# Minibinder design against a GNAT acetyltransferase

The target is an acetyltransferase (GNAT) domain-containing protein from Flavobacteriaceae.

Target sequence: MRTYISSDKTLLDVDKIHDAIKSSYWGGYRTLEMTQKTIDSSICFGIYNEDDVQLGFGRVLTDGVVFAYIMDVIIFNGFRGKGLGKMLTQHILEYPEINKVHTVALKTMDAHGLYQAYGFEKVGDSKMWMAKDNATYDIQ

Starting binder: MKKIYKVAKEFDEEGELILKIGEYEDDGDFISYYFYSKEELEEFMNEEEYKDDREQFKELLKELDELLKQ

Here is the predicted structure of the unmutated complex.
Amino acid sequence: MRTYISSDKTLLDVDKIHDAIKSSYWGGYRTLEMTQKTIDSSICFGIYNEDDVQLGFGRVLTDGVVFAYIMDVIIFNGFRGKGLGKMLTQHILEYPEINKVHTVALKTMDAHGLYQAYGFEKVGDSKMWMAKDNATYDIQ
Amino acid sequence: MKKIYKVAKEFDEEGELILKIGEYEDDGDFISYYFYSKEELEEFMNEEEYKDDREQFKELLKELDELLKQ
Repeated sequence: MRTYISSDKTLLDVDKIHDAIKSSYWGGYRTLEMTQKTIDSSICFGIYNEDDVQLGFGRVLTDGVVFAYIMDVIIFNGFRGKGLGKMLTQHILEYPEINKVHTVALKTMDAHGLYQAYGFEKVGDSKMWMAKDNATYDIQ
Repeated sequence: MKKIYKVAKEFDEEGELILKIGEYEDDGDFISYYFYSKEELEEFMNEEEYKDDREQFKELLKELDELLKQ
């Protein structure tokens, strides 16, 4: 049956998104207020089933010209293994304000194969990239 | 012109066919719809919500038929 992806923020199930982010290896510190703030400042995408139940989420912070940073891409528990992450990633990369930016970046601990299929490469040898990164992760 | 539709065929991680309709707005926003059979895609095209899109959908079905021959 039908699965669809939309950037319409009015469709977002913020409580589901928040619960999923808090359960991820990167988002345990997030309060609901923080989650809402990240949604407000980003282009957001939901993936939904035929009953309009949200199955996953992704967001992008961008100026629409030079840089786009893909964040909080997550398929909710119970819906993984069905190609939804690929669908969501493809939709994000095709989105007009994103597909024309010069640099698209992300961080991932465990989904390298997914993004490499879309042309992403690790930046470990870069002479141009610098980050002051205080992020902490649940590695267990 | 209200909405523009595009059709594509795609394959999931196991090589199974997935059909896609993209629905595009003037401002560049779009929705991606995914179907697991041509029959499901045709049911979508026949929904009352899309009654004003029937002519464009006829052309999309011709394009889809060509894609499926490849």

All structures and binding effects described here are inferred by computation, and none has been observed experimentally.

## Around the target's N-terminus

The first mutant is E13→N + Y34→F + F35→L + E40→S. In the starting binder, E13 grazes target G83, while Y34 pairs its backbone with target T3 and packs against T3, I5 and M87. Binder F35 rests on target R2, and E40 lies against target M1, hydrogen bonding to its backbone. The predicted effect is strongly negative. The model finds no reliable pose, perhaps because three neighboring contacts change at once, though no single swap can be blamed.

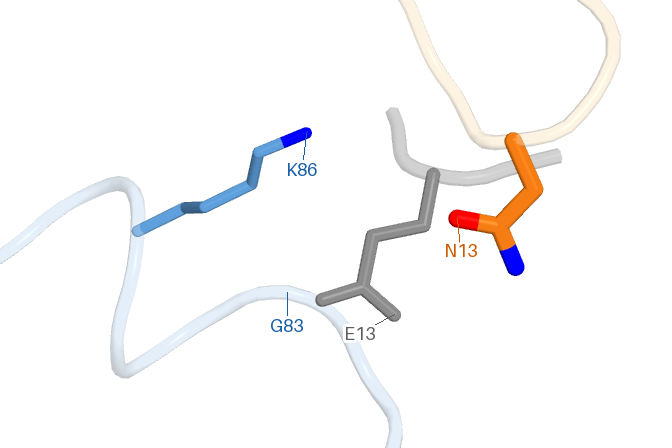
E13→N, overlaid on the starting pose near target G83 and K86, with the old side chain gray, the new one orange and target residues blue. Dashes in these pictures mark polar contacts in a single prediction; some don't hold up in repeat predictions, and the text doesn't count them.

E40→R alone changes the binder residue that holds target M1. This mutant ranks lower than the start. The arginine forms a salt bridge with target E50 but gives up M1, which suggests that the original contact is worth more.

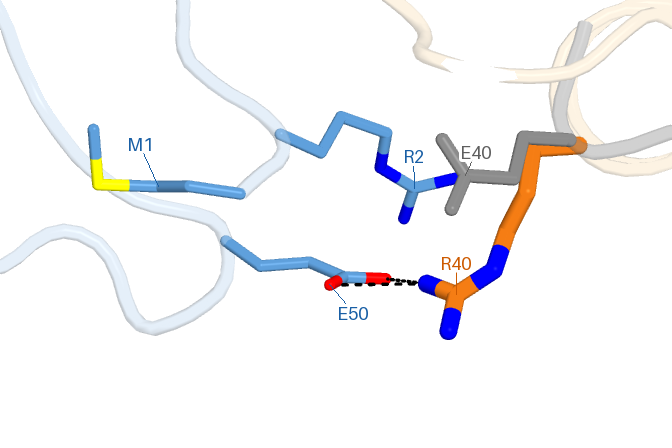
E40→R with target M1, R2 and E50.

Y36→R replaces a binder loop residue that only brushes target M1, T3 and M87. It comes out behind in the prediction. R36 hydrogen bonds to the backbone of target K82, and binder E13 to that of G83. A ring may suit the spot between two methionines better than a charge does, and the starting design remains the running best.

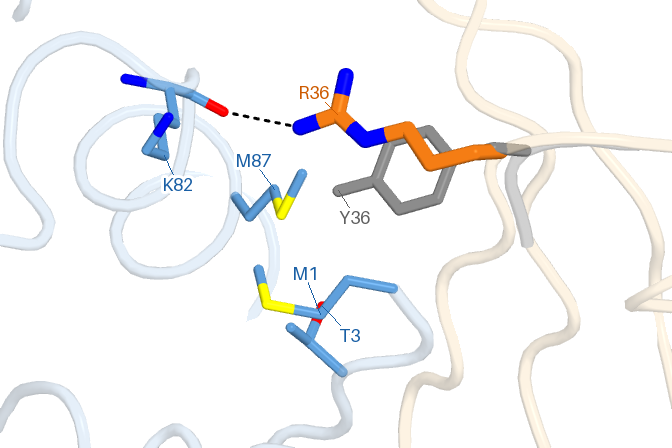
Y36→R with target M1, T3, K82 and M87.

## Along the target helix and the loop after it

G22→R adds a side chain to the binder's second strand, where glycine makes no lasting target contact. The modelled interaction gets stronger, and this becomes the running best. R22 lies along target E94 and forms a salt bridge with it, probably helping through both packing and charge. Binder K20 trades its own bridge with E94 for a hydrogen bond to target Q90. Binder D29 loses its bond to target S7 and now sits near target E97.

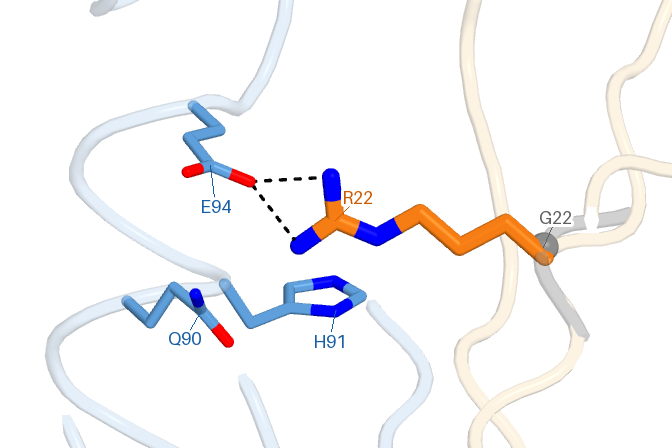
G22→R with target Q90, H91 and E94.

D29→R alters that aspartate, which packs against and hydrogen bonds to target Y95. The mutant is more likely to bind, by the model, and the swap is kept. R29 packs on target Y95, P96 and E97 and forms a salt bridge with E97. The likely reason is that repulsion between two acids has become attraction.

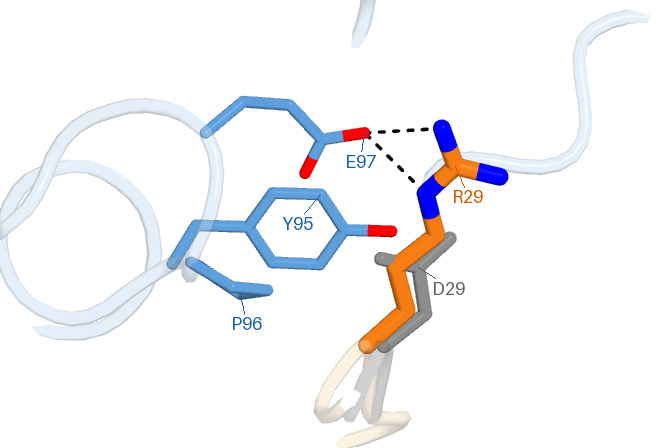
D29→R with target Y95, P96 and E97.

Next comes K20→N + F30→Y + I31→L + Y33→F. Binder K20 bonds to target Q90, F30 nestles against target H91, E94, Y95 and P96, and both I31 and Y33 lean on target Y4. The mutant ranks below the running best. Y30 adds hydrogen bonds to the target backbone at H91 and Y95, binder F11 gains a backbone bond to target K86, and F33 stays on Y4. However, N20 loses contact and L31 shifts to target S6. Those losses may outweigh the new bonds, but the swaps cannot be judged separately.

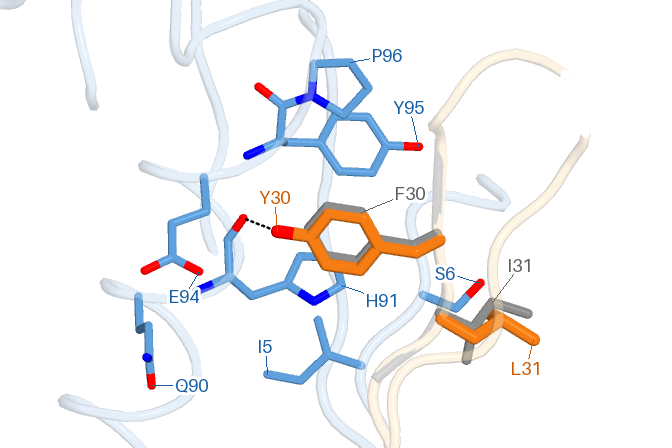
F30→Y and I31→L with target I5, S6, Q90, H91 and E94 to P96.

E10→R reverses the charge of a binder residue that hydrogen bonds to target Q90. The prediction is about level, so E10 stays. R10 hardly reaches Q90, suggesting that this bond contributes little.

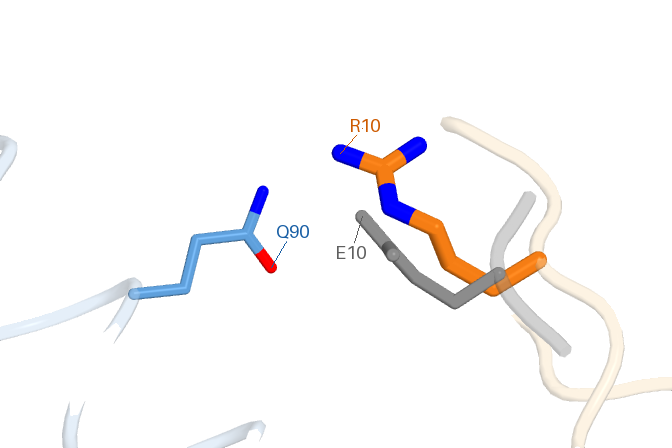
E10→R with target Q90.

## The third strand and its surroundings

In E14→D + I21→L + E40→D + K58→E, only binder E40 starts with a steady target contact, its hold on M1. The predicted effect is positive, and all four swaps pass into the running best. D40 keeps both the packing and the backbone bond to M1, while the other three still make no lasting contact. Binder Y34 packs on target T3, and Y36 gains a hydrogen bond to it. The shorter acid may seat this end more snugly, but indirect effects of the other swaps are also possible.

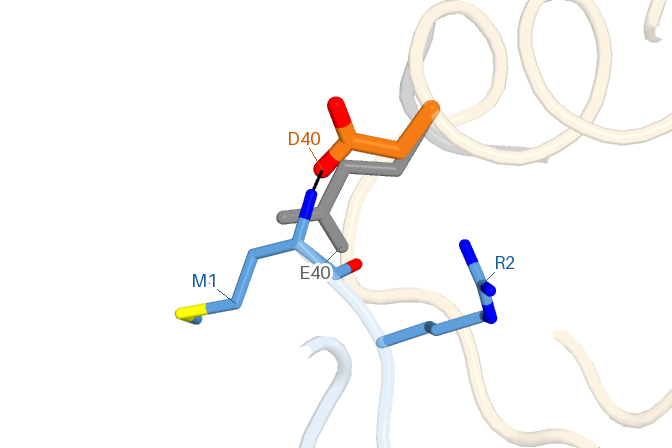
E40→D with target M1 and R2.

R29→E puts an acid where the binder's arginine packs on target Y95 and bridges to E97. The modelled interaction gets weaker. E29 touches Y95 and P96, but the salt bridge is gone. Together with the earlier aspartate, this points to a preference for positive over negative charge here.

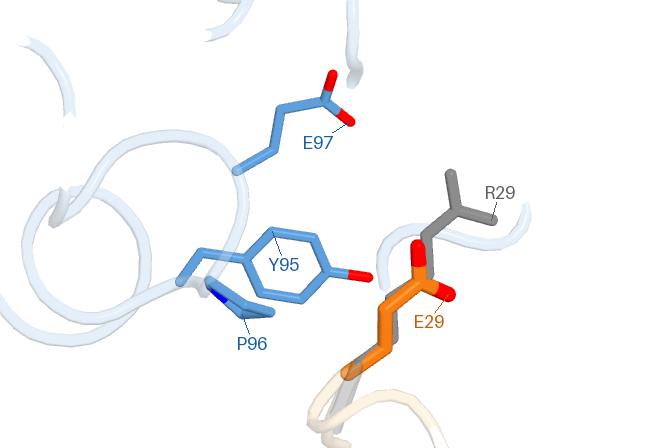
R29→E with target Y95, P96 and E97.

E13→I + F30→Y + S32→P + E47→W changes one binder residue without steady contact, E13, and three with it. F30 sits against target H91 and E94 to P96, S32 pairs its backbone with target I5 and bonds to H91, and E47 bridges to target R2. The mutant comes out far behind in the prediction, with no dependable pose. Proline lacks the backbone NH used in strand pairing, so it is a plausible culprit, though it is not tested alone.

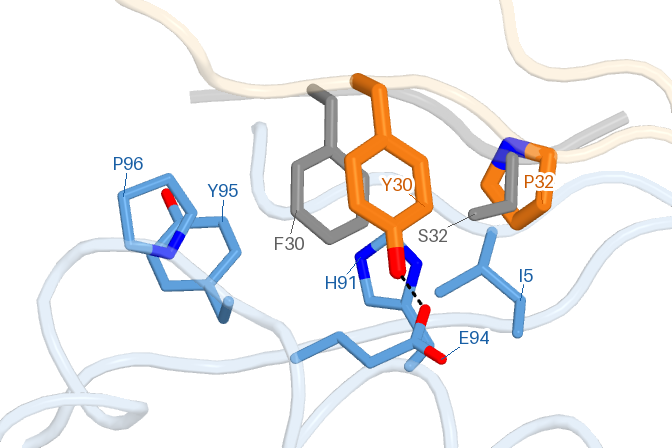
F30→Y and S32→P with target I5, H91 and E94 to P96.

In E10→D + R29→F + F35→Y + Y36→D, the old binder residues contact target Q90, Y95 and E97, R2, and the N-terminal region, respectively. Y36 by now packs on target M1, R2 and M87 as well as bonding to T3. This mutant is much less likely to bind, by the model. D10 and binder F11 pick up target K86, Y35 and binder Y33 pack on R2, and F29 covers Y95 to E97. Yet the salt bridges from binder positions 29 and 47 vanish, and D36 only grazes M1. Together, these losses probably explain the drop.

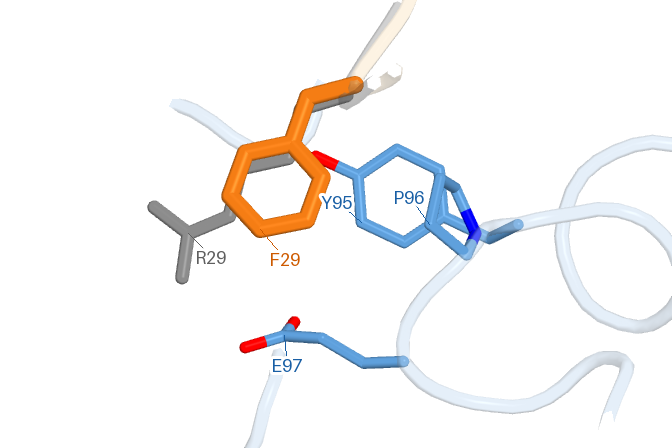
R29→F with target Y95, P96 and E97.

R29→Y + S32→H + Y33→R + Y34→W spans the binder's third strand. R29 meets target Y95 and E97, S32 meets I5 and H91, Y33 meets Y4, and Y34 meets T3, I5 and M87. The mutant ranks far lower. Both backbone pairings survive, H32 bonds to and packs on H91, and R33 still touches Y4. Y29 offers E97 a hydrogen bond in place of the salt bridge, and W34 stops packing on T3. These modest changes do not fully explain so large a fall.

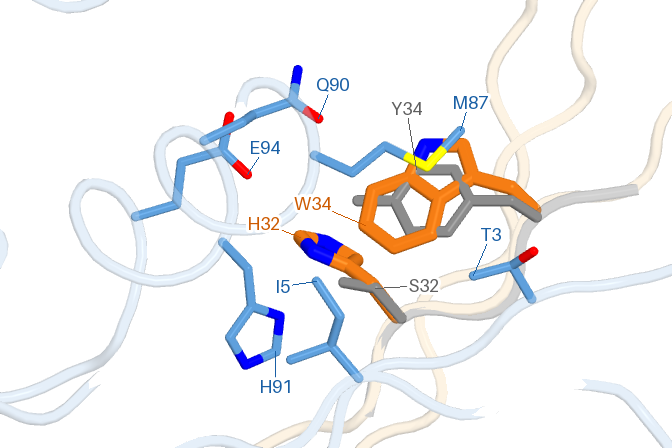
Y34→W and S32→H with target T3, I5, M87, Q90, H91 and E94.

## The binder's loops and second helix

E13→D shortens a binder loop residue with no steady target contact. The predicted effect is neutral, and the swap is not kept. D13 does form a salt bridge with target K86, but such a pair may gain little if water competes for both charges.

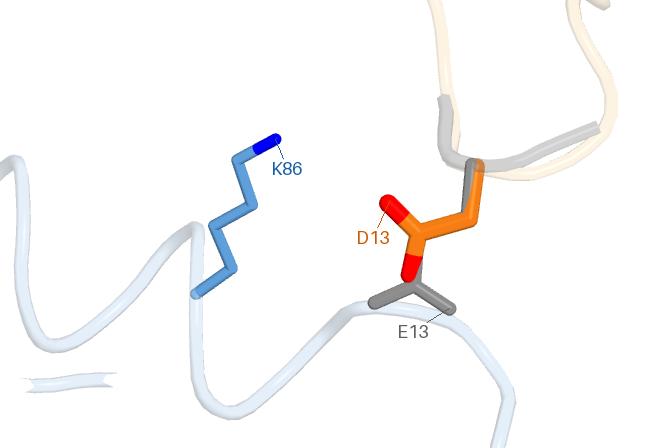
E13→D with target K86.

E59→Q removes a charge from the binder's second helix, at a position with no lasting target contact. It ranks about the same. Q59 is also out of reach, which would explain the indifference.

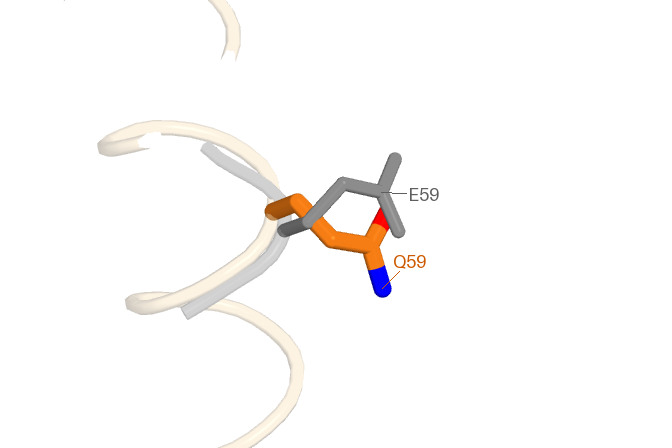
E59→Q, with no target residue near enough to draw.

D26→S changes another binder loop residue that does not engage the target. The modelled interaction is essentially unchanged. S26 finds no partner either, and the running best keeps both D26 and E59.

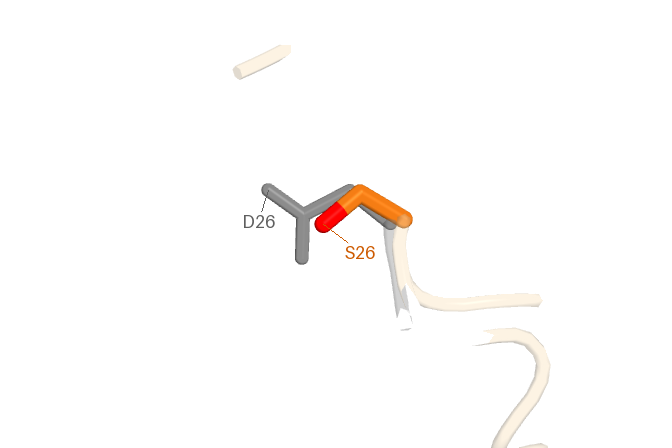
D26→S, with no target residue close enough to show.

## Side chains along the paired strand

R29→K + I31→N + F35→L + Y36→Q alters the binder residues that contact target Y95 and E97, Y4, R2, and the patch of M1, R2, T3 and M87, respectively. It comes out behind in the prediction. K29 preserves the salt bridge and L35 still packs on R2. N31 leaves Y4 to bond with target S6, Q36 barely reaches M1, and binder D40 loses its bond to M1. Reduced packing at 31 and 36 is a reasonable, if unisolated, explanation.

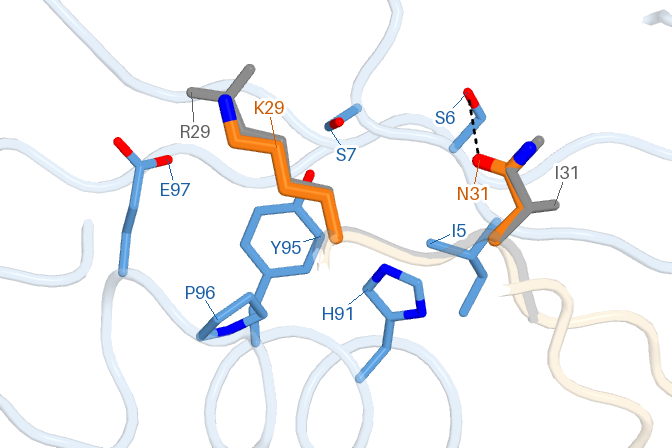
I31→N and R29→K with target I5 to S7, H91 and Y95 to E97.

Y33→D replaces the binder ring that packs against target Y4. The predicted effect is strongly negative, and the model cannot place the binder with confidence. Aspartate is short, charged and poorly suited to strands, so it probably removes the packing and may unsettle the strand too.

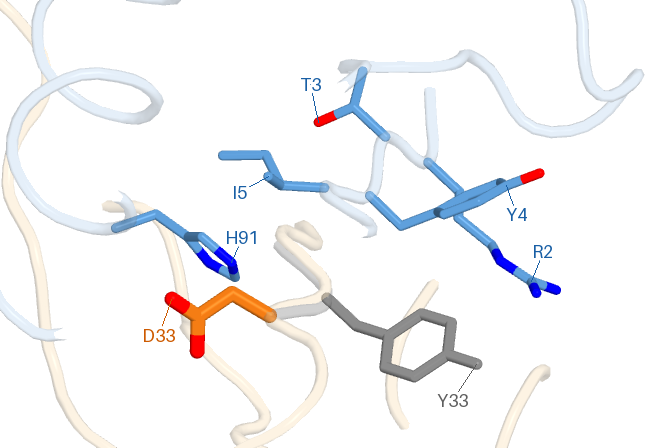
Y33→D with target R2, T3, Y4, I5 and H91.

## What the target wants from a binder

The best design overall carries E14→D + I21→L + G22→R + D29→R + E40→D + K58→E. It ranks far higher than the start, and its interface is confidently predicted.

Final binder: MKKIYKVAKEFDEDGELILKLREYEDDGRFISYYFYSKEDLEEFMNEEEYKDDREQFEELLKELDELLKQ

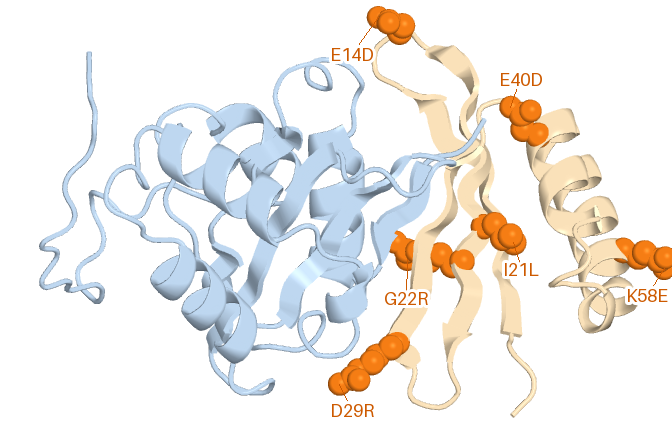
The final complex, with the target pale blue, the binder pale orange and side chains that differ from the start as orange spheres.

The predictions favor a binder strand that pairs through positions 32 and 34 with target I5 and T3. Around it they favor ring and hydrophobic side chains: I31 and especially Y33 on target Y4, F35 and F44 on R2, Y34 and Y36 against M87, and F30 against H91 and E94 to P96. Of these, only 33 and 36 are tested by single swaps.

Toward target E94 and E97, the predictions favor arginines at binder positions 22 and 29. At the other end, the best design has an acid at 40 holding target M1, and E47 paired with target R2. Binder positions 10, 13, 26 and 59 tolerate the single swaps tried.

The model argues against an acid at binder position 29 or 33, arginine at 36 or 40, and probably proline in the paired strand. A new salt bridge or hydrogen bond is no guarantee of better predicted binding, particularly when it costs existing packing.